The binder in this post covers the exposed face of a beta sheet on CopZ, a copper chaperone from an unclassified Desulfotomaculum, and reaches a neighbouring helix. It is a 124-residue nanobody, numbered sequentially along the chain rather than by an antibody scheme.

Target: MAGQQTISLKVSGMSSMHCRAAVQDALTGIAGVKFAEVNLDQGKATVVFDPEVATVDKMREAIKQSGFEVV

Starting nanobody: QVQLVESGGSLVQPGGSLRLSCAASGRITSDFIIGWFRQAPGKEREFVAAISLSTGSTNYADSAKGRFTLSRDNTKNTVYLQMNSLKPDDTAVYYCAAIDQSGDDVDGEVNTYWGQGTQVTVSS

Predicted starting complex, target first:
Amino acid sequence: MAGQQTISLKVSGMSSMHCRAAVQDALTGIAGVKFAEVNLDQGKATVVFDPEVATVDKMREAIKQSGFEVV
Amino acid sequence: QVQLVESGGSLVQPGGSLRLSCAASGRITSDFIIGWFRQAPGKEREFVAAISLSTGSTNYADSAKGRFTLSRDNTKNTVYLQMNSLKPDDTAVYYCAAIDQSGDDVDGEVNTYWGQGTQVTVSS
């Protein structure tokens, strides 16, 4: 699919639904991110994005600025 | 291998309703996210709605909120998109996607499977 890629990021430090919402909001706020879903039990964020617009480094940065660590 | 078959696309009048189905077969587990995306002619494919099979949590695009509802039938591995109050702007090919979240992969591309699409046309 042109303009779409899916990636999984391991995120530590998430312990509540507020953490999940914060990470999802931070990721979806990045230009080029189409969809983000955080799984608290697995400590994962799944992101569908346009790799010509959004980068994984920007995703990691957004998660870190929200107060969590990308492992 | 996962296969997805969309159905339910049709021509409807503005204000009408449709229910789309996405039947998933193959190695589907509770670690999957099943979602709907759509693509109108000359536009980029956009997210519509998704449901996590492990948690049942749903996410909707702003364009879908209040009008579209996801549901699932666990016994059939089928996800439905109920579309109400349809508008001409909803005209598109609707694609089902299955996103495999399984395993301990980190910072890696994960498998996404796509259906062939089902055409929805909203025309007066």
């Amino acid at each position: 699919m042109a303009g779409q890629q899916t990636i999984s990021l391991k995120v530590s430090g998430m312990s509540s639904m507020h953490c999940r919402a914060a990470v999802q909001d931070a990721l979806t706020g990045i230009a080029g991110v189409k969809f983000a879903e955080v799984n608290l039990d697995q400590g994962k964020a799944t992101v569908v994005f346009d790799p010509e617009v959004a980068t994984v480094d920007k995703m990691r940065e957004a998660i870190k600025q929200s107060g969590f660590e990308v492992v | 291998q996962v296969q997805l078959v969309e159905s339910g696309g049709s021509l409807v009048q503005p204000g009408g309703s449709l229910r789309l189905s996405c039947a998933a077969s193959g190695r589907i587990t509770s670690d999957f996210i099943i979602g709907w995306f759509r693509q109108a002619p000359g536009k980029e494919r956009e997210f519509v709605a998704a449901i996590s099979l492990s948690t049942g949590s749903t996410n909707y695009a702003d364009s879908a909120k209040g009008r579209f509802t996801l549901s699932r039938d666990n016994t059939k591995n089928t996800v439905y998109l109920q579309m109400n109050s349809l508008k001409p702007d909803d005209t598109a090919v609707y694609y089902c996607a299955a996103i495999d979240q399984s395993g301990d992969d980190v910072d890696g591309e994960v498998n996404t499977y796509w259906g062939q699409g089902t055409q929805v046309t909203v025309s007066s």

At the outset, the binder's Ile33, Phe47, Ala50, Asn59 and Ile99 gather around the target's Phe35. Its CDR3 loop pairs backbone to backbone with the target's Thr6 and Ser8, while CDR2 reaches the target's Arg20 and Glu37.

Nothing here is measured in a lab: every structure and outcome comes from a computer prediction. Each candidate mutates the current lead, initially the starting nanobody, and is compared with it.

## Candidate 1

Q: Does Asp107Ala in CDR3 damage binding?

A: It doesn't; predicted binding is stable. Asp107 makes a salt bridge with the target's Arg60 and a backbone hydrogen bond with its Ser8. Alanine keeps neither, and the binder's Val106 and Gly108 lose contacts too, so these links seem dispensable here. The lead stays.

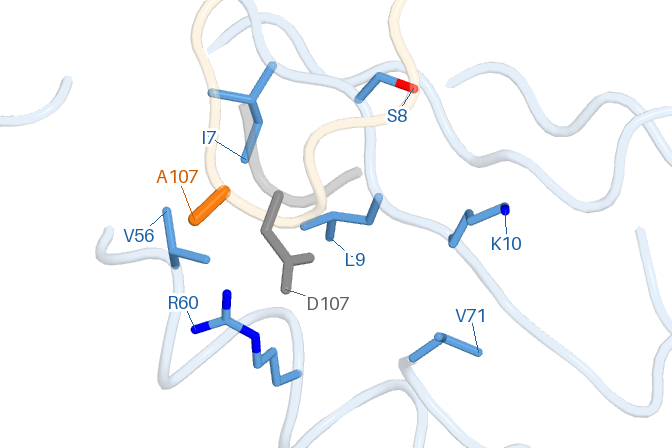
Asp107Ala near the target's Ser8 and Arg60, with the old side chain grey, the new one orange and target residues blue. Here and below, any dashes link polar atoms that lie close in one sampled model; the text follows the consensus of the predictions, so the two can differ.

## Candidate 2

Q: What does Asp105Gln in CDR3 do to affinity?

A: It leaves predicted affinity about unchanged. Asp105 has no lasting contact, and glutamine only grazes the target's Ser8 and Lys44, so the charge here probably matters little. The mutation is dropped.

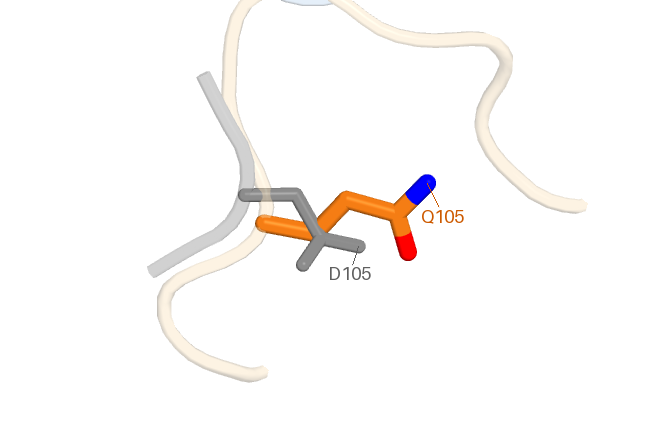
Asp105Gln, with no target residue close enough to draw.

## Candidate 3

Q: Are Asp104Glu, Asp107Asn and Val110Arg, all in CDR3, favourable or unfavourable together?

A: Unfavourable, by prediction, and the binder can no longer be placed reliably. In the lead, Asp104 only brushes the target's Lys44, but Val110 rests against its Thr6 and Ser8. A long, charged arginine may fit poorly there, though the three effects can't be separated. None is kept.

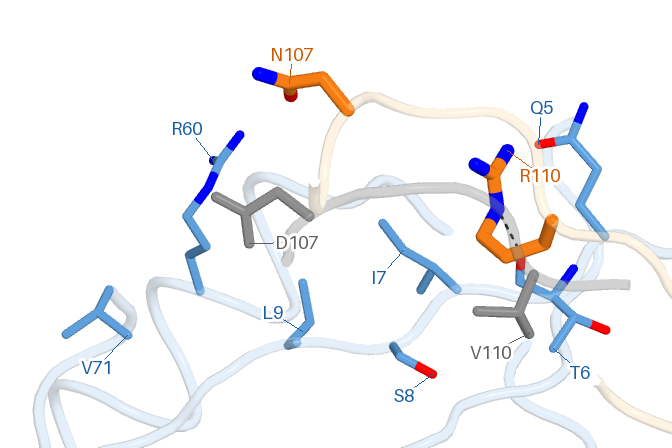
Val110Arg and Asp107Asn beside the target's Thr6, Ser8 and Arg60.

## Candidate 4

Q: Does pairing Asp105Lys with Gly108Asp in CDR3 favour binding or disfavour it?

A: Neither, the model suggests. Lys105 only skims the target's Ser8, and Asp108 keeps glycine's backbone bond to that same serine. A main-chain bond can survive a side-chain swap, which may explain the tolerance. The lead is unchanged.

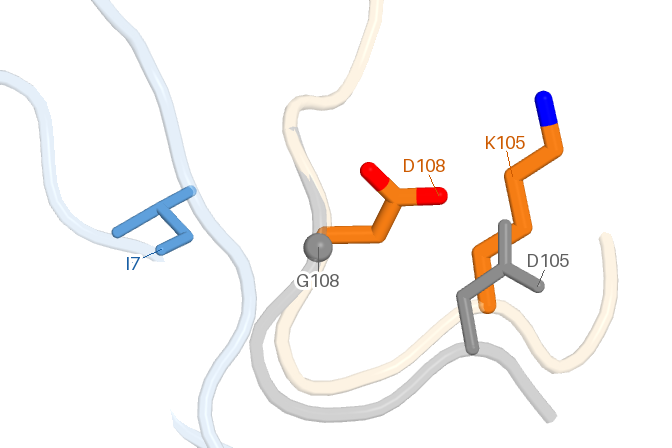
Gly108Asp and Asp105Lys, with the target's Ile7.

## Candidate 5

Q: Is combining Ile99Asn and Gly108Leu in CDR3 bad news for binding?

A: Yes, predicted binding suffers, and no dependable pose emerges. Ile99 lies against the target's Thr6 and Phe35, where polar asparagine would be a poor substitute. Leucine could also disturb the backbone pairing at 108. Both are discarded.

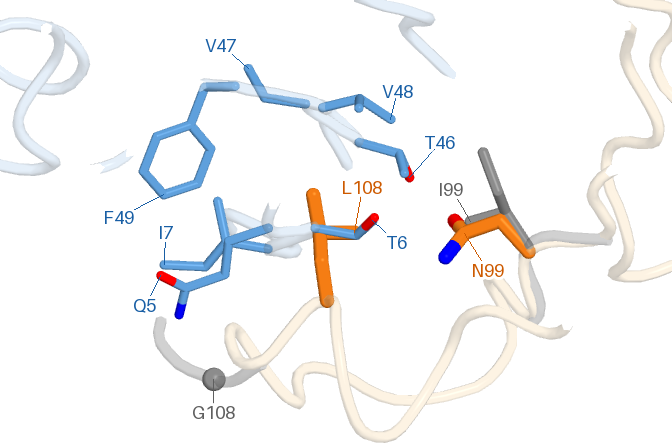
Gly108Leu and Ile99Asn laid onto the lead's pose, near the target's Thr6, Ile7 and Thr46.

## Candidate 6

Q: Do Asp31His in CDR1 and Gly108Glu in CDR3 damage binding?

A: They don't; computed binding holds about level. The hydrogen bonds from Asp31 to the target's Gln42 and from Gly108 to its Ser8 both fade to glancing contacts. Neither seems essential, and the lead stays.

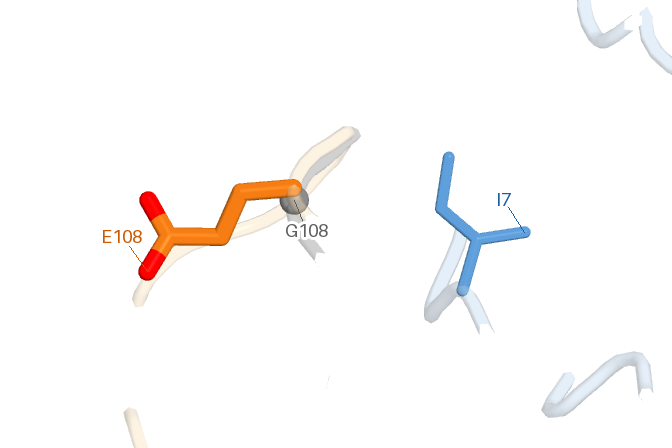
Gly108Glu beside the target's Ile7.

## Candidate 7

Q: What do Asp31Ser, Gly108Ala and the CDR2 mutation Ser57Thr do to affinity?

A: They leave it much the same in the model. Position 31 lets go of the target's Gln42, and position 57 loses its hydrogen bond to the target's Arg20. Ala108 keeps its backbone bond, and the binder's Trp114 gains packing on the target's Gln4, perhaps compensating. None is adopted.

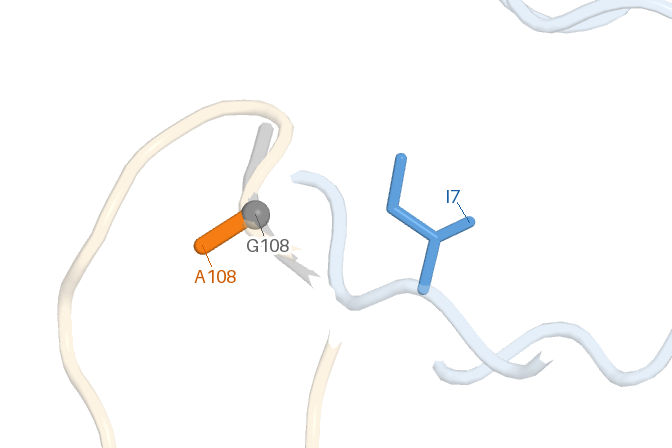
Gly108Ala next to the target's Ile7.

## Candidate 8

Q: Is Ile33Pro in CDR1 favourable or unfavourable?

A: It is predicted to be unfavourable, leaving the binder's placement uncertain. Ile33 sits against the target's Phe35, Glu37 and Thr46. Proline has less reach and constrains the backbone, so it probably spoils the packing, the loop's shape or both. Isoleucine stays.

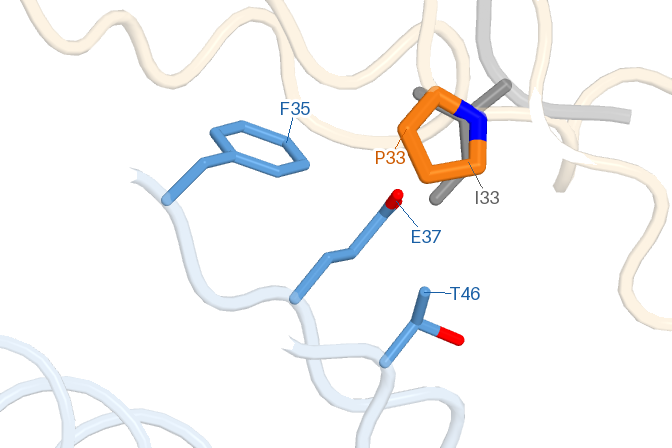
Ile33Pro facing the target's Phe35, Glu37 and Thr46.

## Candidate 9

Q: Does Asp31Asn favour binding or disfavour it?

A: Neither, as far as the prediction shows. Asparagine preserves aspartate's hydrogen bond to the target's Gln42, an interaction that needs no charge. The lead keeps Asp31.

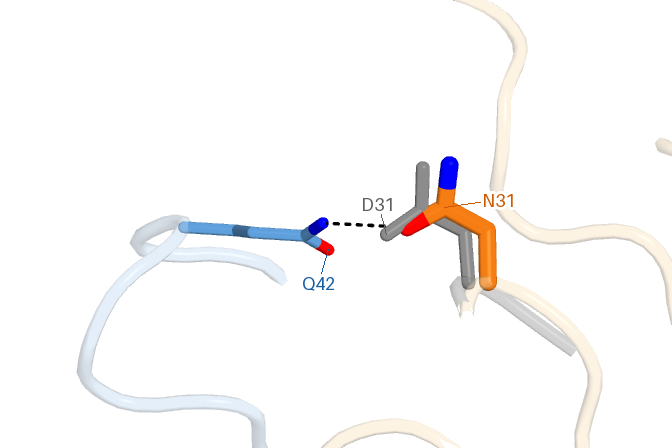
Asp31Asn with the target's Gln42.

## Candidate 10

Q: Are Ser57Asp and Asp107Tyr bad news for binding?

A: No, good news: predicted binding rises, and this becomes the current lead. Position 57 trades its hydrogen bond with the target's Arg20 for a salt bridge, despite the like charge of the target's Glu37 nearby.

Tyr107 gives up aspartate's links to the target's Arg60 and Ser8, only grazing the latter, and the binder's Gly103 loses its backbone bond to the target's Lys44. The new salt bridge is a plausible source of the gain, but neither mutation is tested alone.

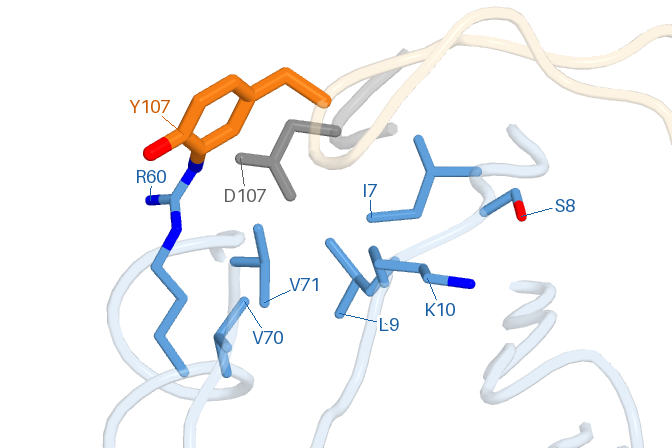
Asp107Tyr near the target's Ser8, Lys10 and Arg60.

## Candidate 11

Q: Does Thr55Ser in CDR2 damage binding?

A: It doesn't; modelled binding is steady. Neither residue holds a consistent contact with the target, and a little extra packing by the binder's Phe37 and Tyr107 brings no clear benefit. The lead stays.

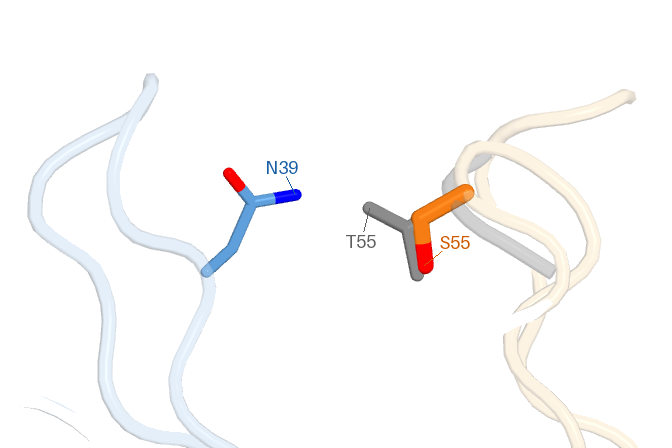
Thr55Ser near the target's Asn39.

## Candidate 12

Q: What do Ile33Arg, Asn59Tyr in CDR2 and Val110Tyr do to affinity?

A: Predicted affinity hardly moves, but the binder docks differently. Arg33 still touches the target's Phe35 and bonds to its Lys34 backbone. Tyr59 loses asparagine's bond to the target's Glu37 and spreads across its Gln4, Lys34, Phe35 and Val48. Tyr110 leaves the target's Thr6 for Met17. This says little about tolerance in the lead's pose, and the set is dropped.

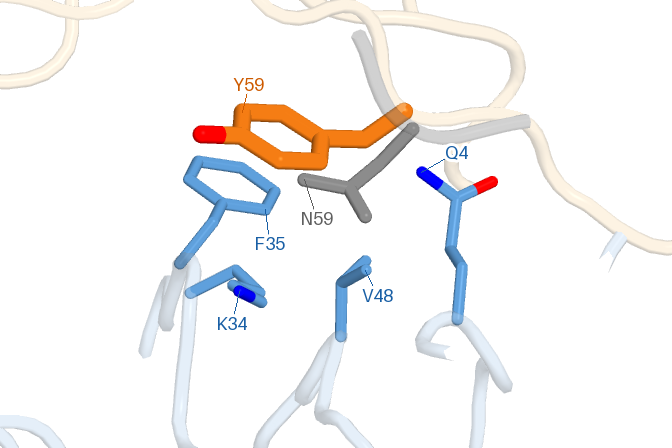
Asn59Tyr with the target's Gln4, Lys34, Phe35 and Val48, the old binder laid onto the new pose.

## Candidate 13

Q: Are Thr55Ser and Asp57Asn favourable or unfavourable together?

A: Neither, by prediction. Ser55 only brushes the target. Asn57 gives up the salt bridge but still leans on the target's Arg20, and it turns a likely repulsion from the target's Glu37 into a hydrogen bond. These effects may cancel, so a charge at 57 looks optional. The lead stays.

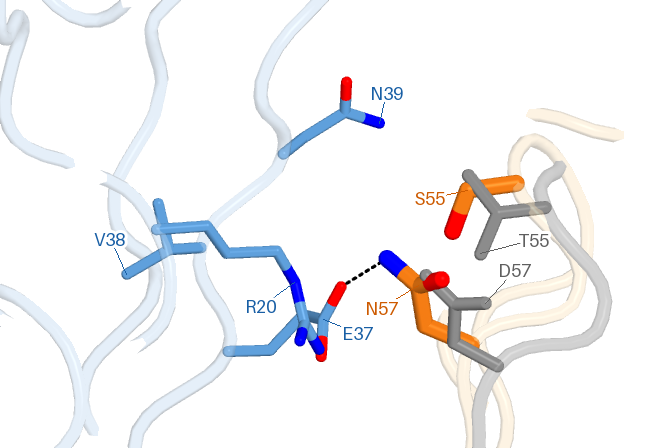
Asp57Asn and Thr55Ser near the target's Arg20, Glu37 and Asn39.

## Candidate 14

Q: Do Ser54Arg and Thr55Ser in CDR2, with Asn111Thr in CDR3, favour binding or disfavour it?

A: They favour it in the model, and all three enter the current lead. Where Ser54 only grazes the target's Asn39, the longer arginine lies against both Asn39 and Glu37, and Ser55 now hydrogen bonds to that glutamate. Position 111 has no stable contact either way.

Framework contacts rearrange too, with the binder's Glu44 losing its salt bridge to the target's Lys34. Since Thr55Ser alone is neutral, the gain probably needs a partner, plausibly Arg54.

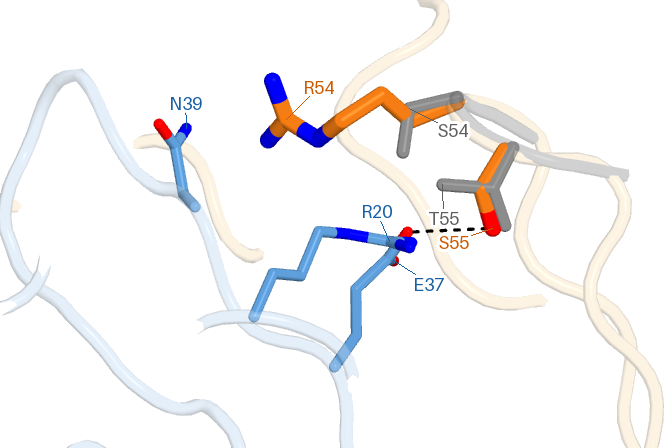
Ser54Arg and Thr55Ser near the target's Glu37 and Asn39, the old binder laid onto the new pose.

## Candidate 15

Q: Is Ser55Leu bad news for binding?

A: Yes, binding is predicted to suffer. Leucine has no hydroxyl to offer the target's Glu37, makes no lasting contact in its place, and the pose shifts. A small polar residue seems better suited to this acidic neighbour, so Ser55 stays.

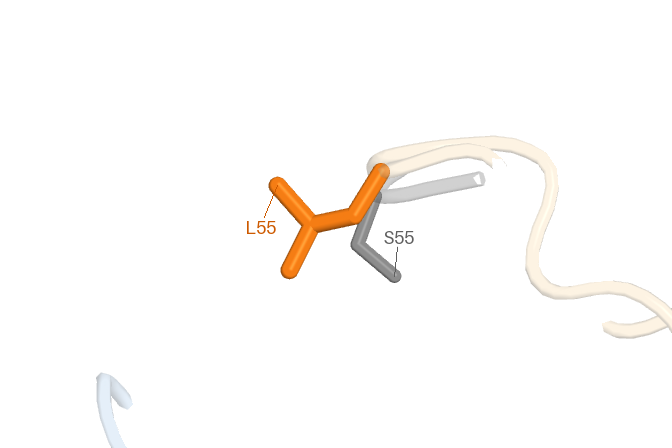
Ser55Leu, the old binder laid onto the new pose, with no target residue close enough to draw.

## Candidate 16

Q: Does Gly103Ser in CDR3 damage binding?

A: It doesn't; predicted binding improves greatly, making this the current lead. Gly103's backbone bond to the target's Lys44, which had returned in the preceding lead, disappears, and serine makes no steady contact itself.

Instead, the binder's Asp104 settles against the target's Lys44 and Ser8, hydrogen bonding to the serine, while its Val106 and Tyr107 lose contacts. Serine is less flexible than glycine, so it may steer the loop into a shape that presents Asp104 better.

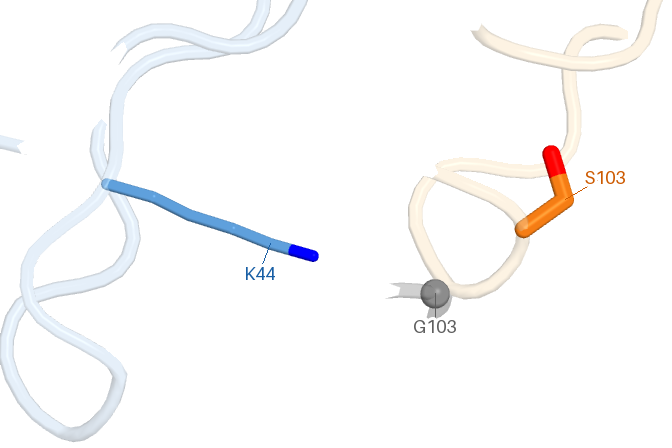
Gly103Ser beside the target's Lys44.

## Candidate 17

Q: What do Ile33Ala, Arg54Asn and Gly108Asn do to affinity?

A: They lower predicted affinity sharply, and the model cannot settle on a pose. Shorter side chains at 33 and 54 would likely pull away from the target's Phe35 and Asn39, while Asn108 alters a residue paired with its Ser8. The blame can't be divided, and all are rejected.

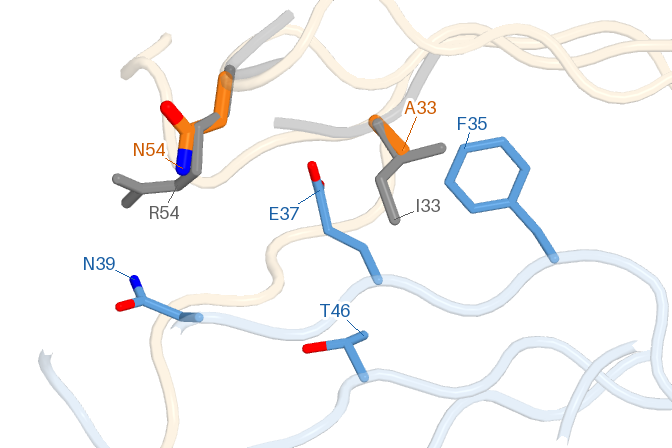
Arg54Asn and Ile33Ala laid onto the lead's pose, near the target's Phe35, Glu37 and Asn39.

## Candidate 18

Q: Are Asn59Trp and the CDR3 mutation Gln101Tyr favourable or unfavourable?

A: Strongly unfavourable, by prediction. Trp59 still touches the target's Phe35 but loses asparagine's bond to its Lys34 backbone. Tyr101 keeps most of glutamine's contacts, except the hydrogen bond to the target's Thr46. The binder's Asp104 also leaves the target's Ser8. Bulky rings may disrupt this polar network, which a new salt bridge from Arg54 to the target's Asp41 doesn't make up for. The lead stays.

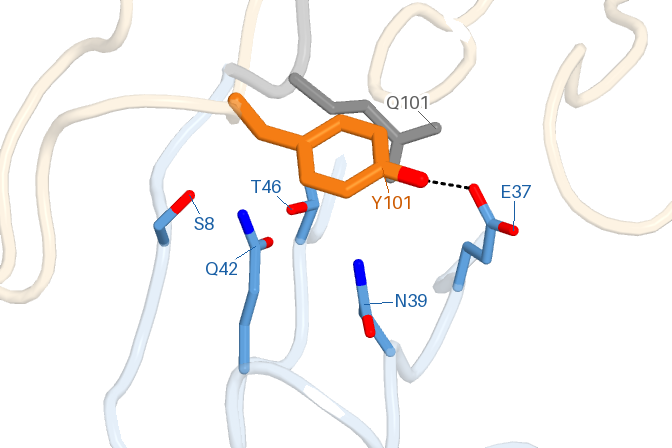
Gln101Tyr among the target's Glu37, Asn39 and Thr46.

## Candidate 19

Q: Do Ile33Val, Ile99Leu and Gly108Ser favour binding or disfavour it?

A: They disfavour it heavily in the model, and the pose shifts. The shorter Val33 only grazes the target's Phe35, which the binder's Ser52 also leaves. Yet Leu99 keeps the target's Thr6 and adds Phe35, and Ser108 retains its backbone bond, so the contacts don't fully explain so large a drop. None is kept.

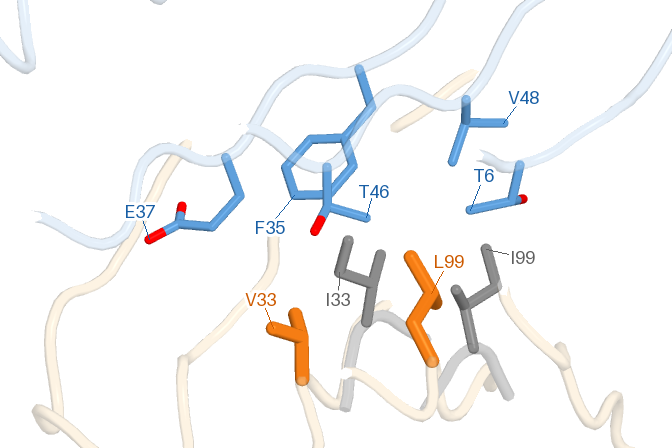
Ile99Leu and Ile33Val near the target's Thr6, Phe35 and Glu37.

## What CopZ asks of a binder

The best design is candidate 16, carrying Ser54Arg, Thr55Ser, Ser57Asp, Gly103Ser, Asp107Tyr and Asn111Thr. Its interface is confidently modelled, and it is predicted to bind far better than the start.

Final nanobody: QVQLVESGGSLVQPGGSLRLSCAASGRITSDFIIGWFRQAPGKEREFVAAISLRSGDTNYADSAKGRFTLSRDNTKNTVYLQMNSLKPDDTAVYYCAAIDQSSDDVYGEVTTYWGQGTQVTVSS

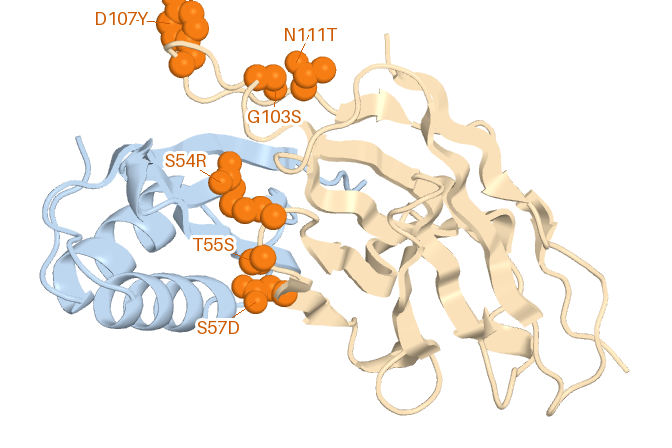
The final complex, with the target pale blue, the binder pale orange and side chains that differ from the start as orange spheres.

The predictions favour close packing around the target's Phe35, supplied by the binder's Ile33, Ala50, Ser52 and Asn59, with nonpolar Ile99 and Val110 against the target's Thr6. Around the target's Glu37 they favour hydrogen-bonding side chains: the binder's Ser52, Ser55 and Gln101, with Arg54 reaching the target's Asn39. Aspartate or asparagine at 57 suits the target's Arg20.

In CDR3, serine is preferred to glycine at 103, apparently because it lets Asp104 engage the target's Ser8 and form a salt bridge with its Lys44. Binder positions 31, 105 and 107 look forgiving in the early designs.

The predictions argue against proline at 33 and leucine at 55. Shrinking Ile33, replacing Ile99, putting arginine at 110 and placing rings at both 59 and 101 also look risky, though that evidence comes only from combined mutations.